User: How can a small helical binder grip a loop-rich site where acidic side chains mingle with greasy ones? The target is a Vibrio HipA N-terminal subdomain 1 domain-containing protein.

Target sequence: MSQHRFQSQNNQLHVLCGWDRPLQGFFLVIDRDGTFESTPIYSNLYEDTPHPKTFDGFAVVLARFGIDMPSGLLEALASDKALNTGNSINRWT

Starting 65-residue minibinder: QSAKEALYKRYAKMAIKILERKGYKFSEKEKKEIEDAVVELGKEYDKQGEMLSLQAAYEFVKKYQ

The predicted pose of the binder on its target:
Amino acid sequence: MSQHRFQSQNNQLHVLCGWDRPLQGFFLVIDRDGTFESTPIYSNLYEDTPHPKTFDGFAVVLARFGIDMPSGLLEALASDKALNTGNSINRWT
Amino acid sequence: QSAKEALYKRYAKMAIKILERKGYKFSEKEKKEIEDAVVELGKEYDKQGEMLSLQAAYEFVKKYQ
């Protein structure tokens, strides 16, 4: 899967999102300590339809948590889907 | 290797908890079997140059009988 990691400057929450190639869907996880190894504040898996083909719904979730997306993130996510990107890790400051 | 196996086992435990919140039921025996099965799935993903995600582990556990 492609991974995009950043920390919200507004409230210090940590975000992990990307394109899961095996599942052919986007994911979004919001975590307080940034380890992503325990129960997150939000996971796409909490949704009834957890693997959407567009990121628009997750952008709404980020806004609900007061999290601004880094510049270029949406373009990178769209590119990951279009190229069906495998494993990658991107950190945004 | 053992760090990845610990991660995959954690993914299984997280997936089980999410499914229990949705009404699925698992015995303690099934939980141990699922954890071991998810670790083996992660090893198979590693062989293919993929890394098992929590999302993929969740879907695997959801279909487990």
């Amino acid at each position: 899967m492609s991974q995009h990691r950043f920390q919200s400057q507004n409230n210090q929450l940590h975000v992990l999102c990307g394109w899961d190639r095996p599942l052919q869907g986007f994911f979004l996880v919001i975590d307080r300590d940034g380890t992503f190894e325990s129960t997150p504040i939000y996971s796409n898996l909490y949704e009834d339809t957890p693997h959407p083909k567009t990121f628009d719904g997750f952008a709404v979730v980020l806004a609900r948590f007061g999290i601004d997306m880094p510049s270029g993130l949406l373009e990178a996510l769209a590119s990951d889907k279009a190229l069906n990107t495998g494993n990658s890790i991107n950190r945004w400051t | 290797q053992s760090a990845k196996e610990a991660l995959y086992k954690r993914y299984a435990k997280m997936a089980i908890k999410i499914l229990e919140r949705k009404g699925y039921k698992f015995s303690e025996k099934e939980k141990k079997e699922i954890e071991d099965a998810v670790v083996e799935l992660g090893k198979e993903y590693d062989k293919q140059g993929e890394m098992l995600s929590l999302q993929a582990a969740y879907e695997f556990v959801k279909k487990y009988q």

Expert: It must cover the greasy groups while leaving the charges either hydrated or paired. All structures and outcomes here come from computation rather than measurement. Each design makes replacements in the baseline, the best binder so far.

User: What does M14I/Y58W do?

Expert: It ranks higher and becomes the baseline. The starting binder cannot be placed reliably, but now Ile14 in its first helix meets target Glu37 and Ser38, while Trp58 in its third lies against target Leu45 and Pro50. The broad indole plausibly suits that nonpolar patch, though neither replacement can be credited separately.

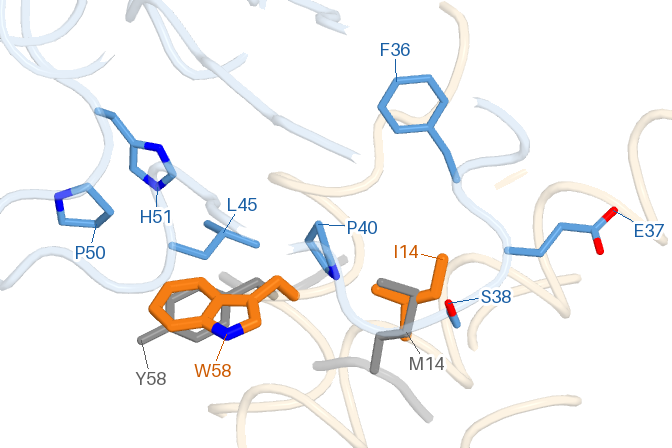
M14I/Y58W near target Glu37, Ser38, Leu45 and Pro50, with old side chains gray, new ones orange and target residues blue. The close-ups each come from a single predicted structure, whose polar contacts are dashed; the description keeps to bonds found in a majority of the models.

User: And E50D?

Expert: It ranks lower. Glu50, in a binder loop, forms a salt bridge with target Arg21; with aspartate, the binder's placement becomes uncertain. The shorter side chain may strain that pairing.

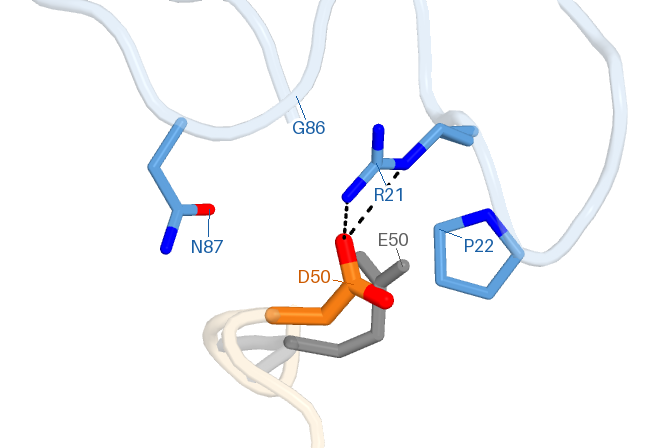
E50D beside target Arg21 and Pro22.

User: What about K17R/L54M?

Expert: This design falls far behind in the prediction. Binder Lys17 only grazes target Thr39, and binder Leu54 rests against target Leu45. No reliable arrangement emerges after the change, and either replacement could be responsible.

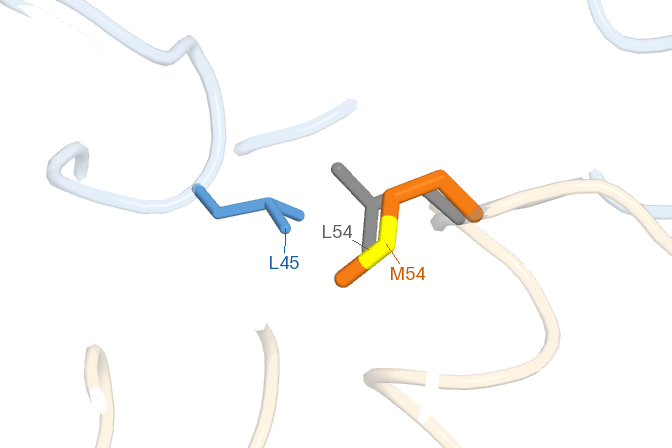
L54M beside target Leu45.

User: How does Q55W fare?

Expert: It underperforms in silico. Binder Gln55 nestles among target Leu23, Phe27, Leu45 and His51. Tryptophan leaves the docking unresolved, perhaps because it is too bulky there.

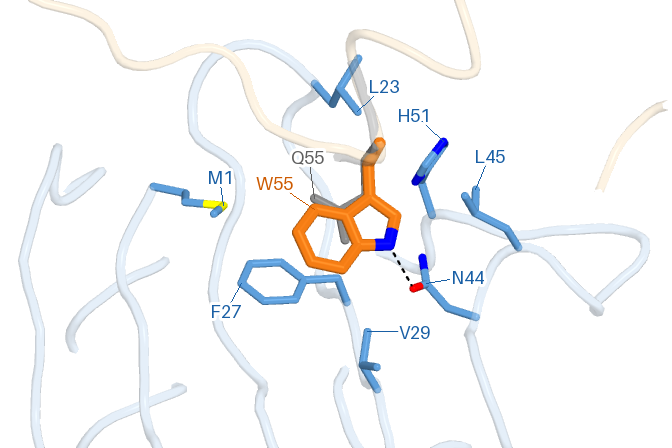
Q55W among target Leu23, Phe27, Leu45 and His51.

User: And E50A/L54F?

Expert: It is a much poorer predicted binder, with no dependable placement. Alanine cannot pair with target Arg21, and phenylalanine may crowd target Leu45, but their effects cannot be separated.

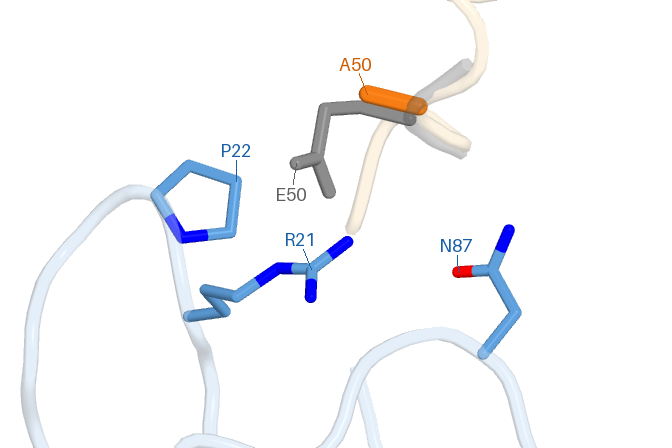
E50A laid onto the earlier design's pose, near target Arg21.

User: What happens with I14Y/L54F?

Expert: It ranks far lower. Rings replace the aliphatic side chains facing target Glu37, Ser38 and Leu45, and the complex becomes uncertain. Both designs containing L54F fare badly, which casts suspicion on it without isolating it.

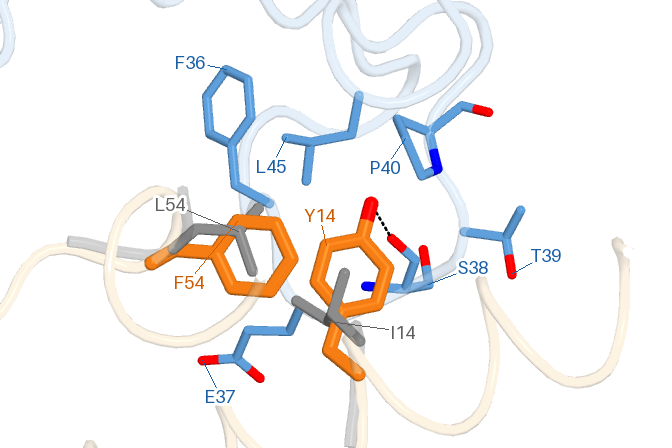
I14Y/L54F near target Glu37, Ser38 and Leu45.

User: How about R21A/S53T?

Expert: It comes out behind in the prediction. The binder's Arg21 lies against target Tyr46 and hydrogen-bonds to it, whereas alanine does neither. Binder Thr53 keeps serine's contact with target Met1 but lacks its hydrogen bond to Asp20. The salt bridge to the target's Arg21 also disappears, and new hydrogen bonds to target Glu47 and His51 apparently fail to compensate.

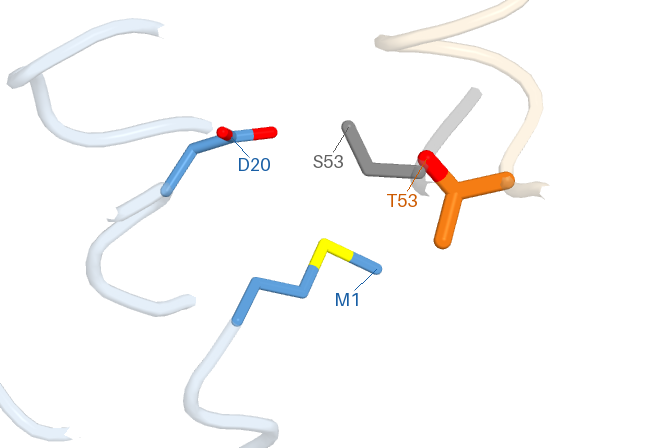
S53T beside target Met1 and Asp20.

User: What does K13R do?

Expert: It ranks far higher and joins the baseline. Neither side chain at this first-helix position touches the target consistently. However, binder Arg10 gains a hydrogen bond to the backbone of target Thr35, and binder Arg10 and Tyr11 close against target Phe36. The benefit seems to come from covering that ring, though the contacts do not show how Arg13 brings this about.

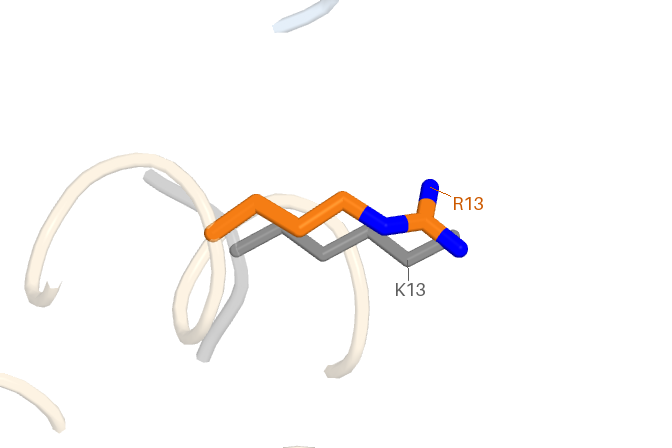
K13R, with no target residue close enough to draw.

User: And V61A?

Expert: It underperforms badly in silico. Neither valine nor alanine engages the target, yet binder Arg10 and Tyr11 lose their hold on target Thr35 and Phe36. Valine may support the binder's own helix packing.

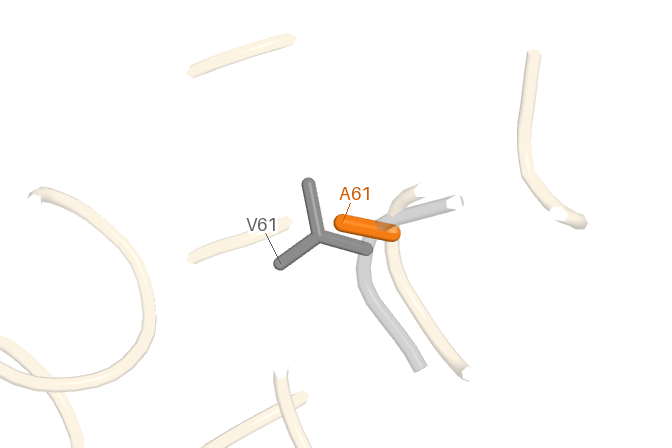
V61A, with no target residue within drawing range.

User: What does E50D do on this baseline?

Expert: It ranks much lower. Aspartate retains both the salt bridge to target Arg21 and the contact with Pro22, but the grip on target Thr35 and Phe36 is lost. Pairing through a shorter side chain may shift the whole binder.

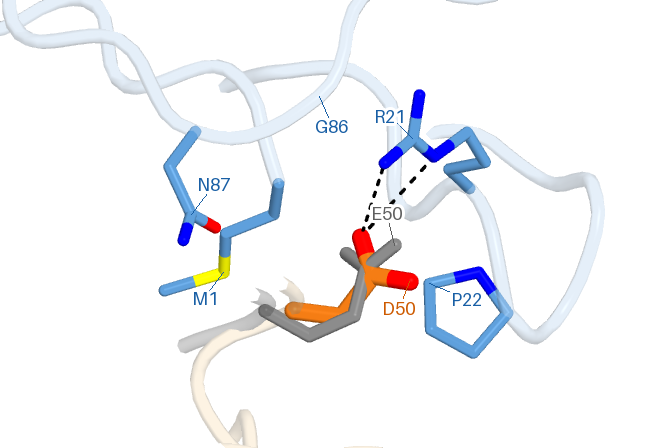
E50D near target Arg21, Pro22 and Asn87.

User: How does Q55V fare?

Expert: It is a far poorer predicted binder. Binder Gln55 now hydrogen-bonds to target Asp20 while touching Leu23, Phe27 and His51. Short, branched valine cannot make that bond, and no convincing complex emerges. Taken with Q55W, this suggests a need for a slender side chain with a polar tip.

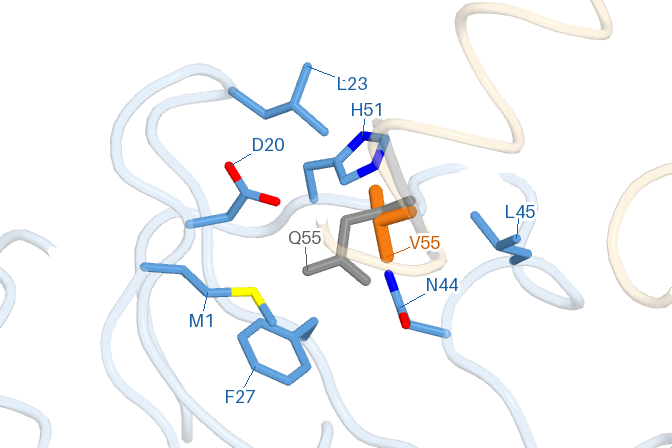
Q55V among target Asp20, Leu23, Phe27 and His51.

User: What about A6I?

Expert: It comes out ahead in the prediction and is carried forward. Neither alanine nor isoleucine makes lasting contact with the target, but binder Ile14 now also reaches target Thr39. The larger side chain may subtly reposition the first helix.

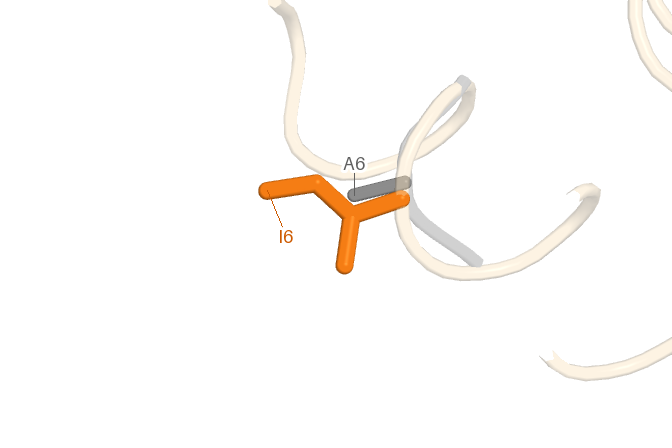
A6I, with no target residue near enough to show.

User: And E50D with Ile6 in place?

Expert: It again falls far behind in the prediction. The salt bridge survives, but binder Leu7 and Arg10 release target Phe36, and the hydrogen bond to target Thr35 breaks. New contacts with target Tyr46 suggest a shift, so length seems to matter even when charge is preserved.

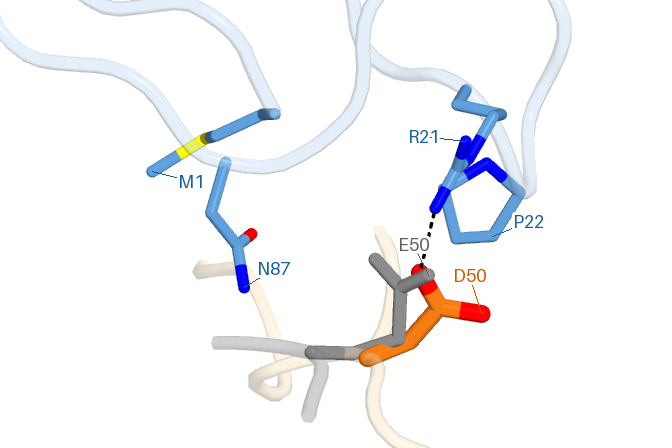
E50D near target Met1, Arg21 and Pro22.

User: What happens with I14Q?

Expert: It ranks far lower. Binder Ile14 fits against target Phe36, Ser38, Thr39 and Pro40. Glutamine instead hydrogen-bonds to the backbone of target Phe36 and Glu37, while binder Leu7 and Arg10 lose contact with Phe36. Nonpolar fit appears more valuable here than added hydrogen bonds.

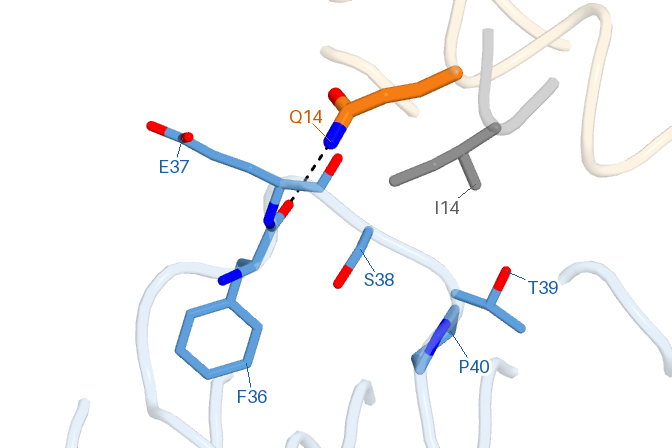
I14Q beside the target loop from Phe36 to Pro40.

User: How about E50R?

Expert: It underperforms severely in silico. The glutamate paired with target Arg21 gives way to a positive charge, and the binder finds no reliable position, plausibly because the two arginines repel.

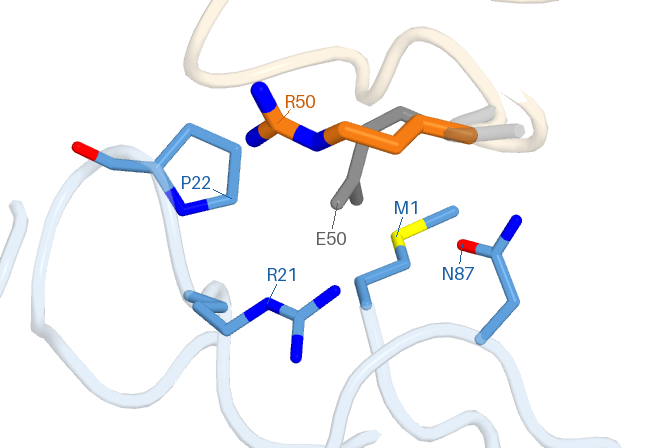
E50R laid onto the earlier design's pose, near target Arg21.

User: And A3P?

Expert: It is a poorer predicted binder. Neither residue holds onto the target, but binder Ile14 loses target Thr39. Proline may disturb the start of the first helix.

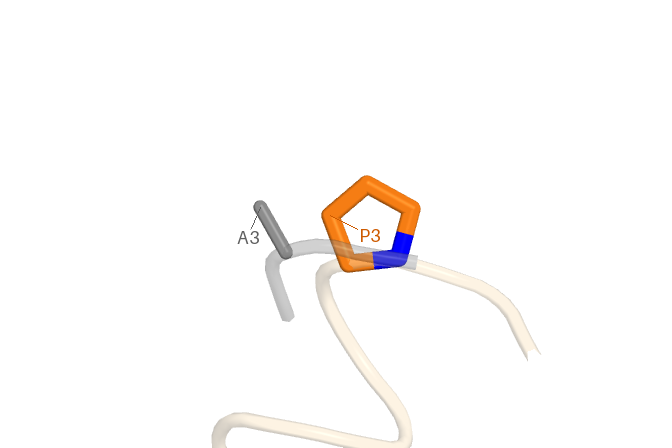
A3P, with no target residue close enough to draw.

User: What does Y64W do?

Expert: It ranks much lower. Neither ring engages the target from this third-helix position, yet binder Leu7 and Arg10 lose their contacts at target Thr35 and Phe36, as others form at Thr39 and Leu45. The contacts leave the cause of this rearrangement unexplained.

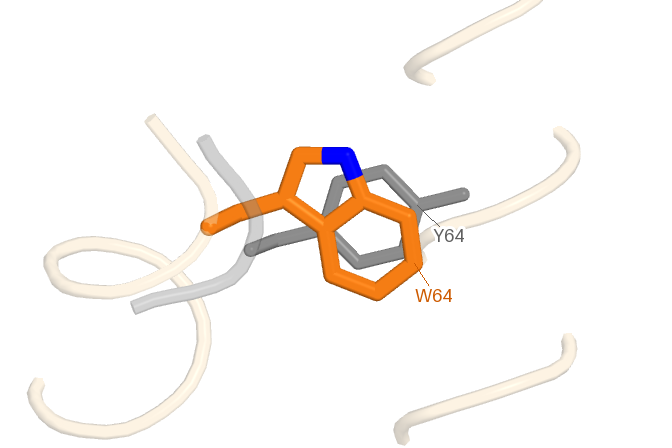
Y64W, with no target residue within drawing range.

User: Which design is best overall?

Expert: The one carrying A6I/K13R/M14I/Y58W, a far better predicted binder than the start, with a confidently modelled interface.

Final sequence: QSAKEILYKRYARIAIKILERKGYKFSEKEKKEIEDAVVELGKEYDKQGEMLSLQAAWEFVKKYQ

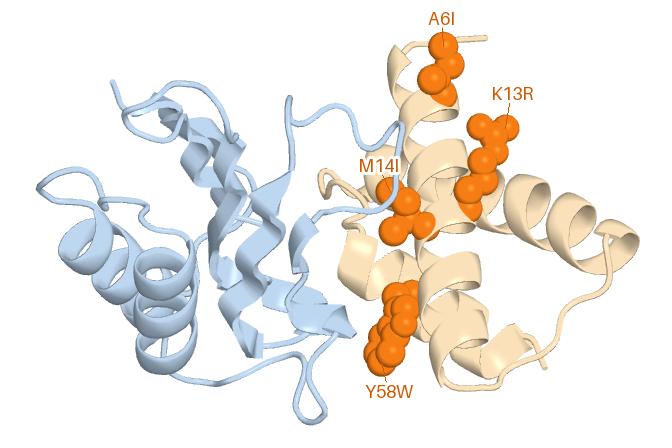
The final complex, with the target pale blue, the binder pale orange and side chains that differ from the start as orange spheres.

User: So what does this target want from a binder?

Expert: The predictions favor enclosing target Phe36 with binder Leu7, Arg10, Tyr11, Ile14 and Leu54, with Arg10 also hydrogen-bonding to the backbone of target Thr35. Binder Ile18, Leu54 and Trp58 provide nonpolar cover around target Leu45.

Among polar contacts, they favor glutamate at binder position 50 opposite target Arg21, and glutamine at 55, which joins binder Ser53 in bonding to target Asp20. The model also links binder Glu59 to target His51, and the backbone of binder Gly49 and Met51 to target Asn87, though no replacement tests these. Outside the interface, binder Ile6, Arg13, Val61 and Tyr64 are preferred.

The predictions argue against shortening or reversing the charge at binder position 50, tryptophan or valine at 55, glutamine at 14 and proline at 3. Above all, they favor avoiding replacements, even distant ones, that loosen the hold on target Phe36.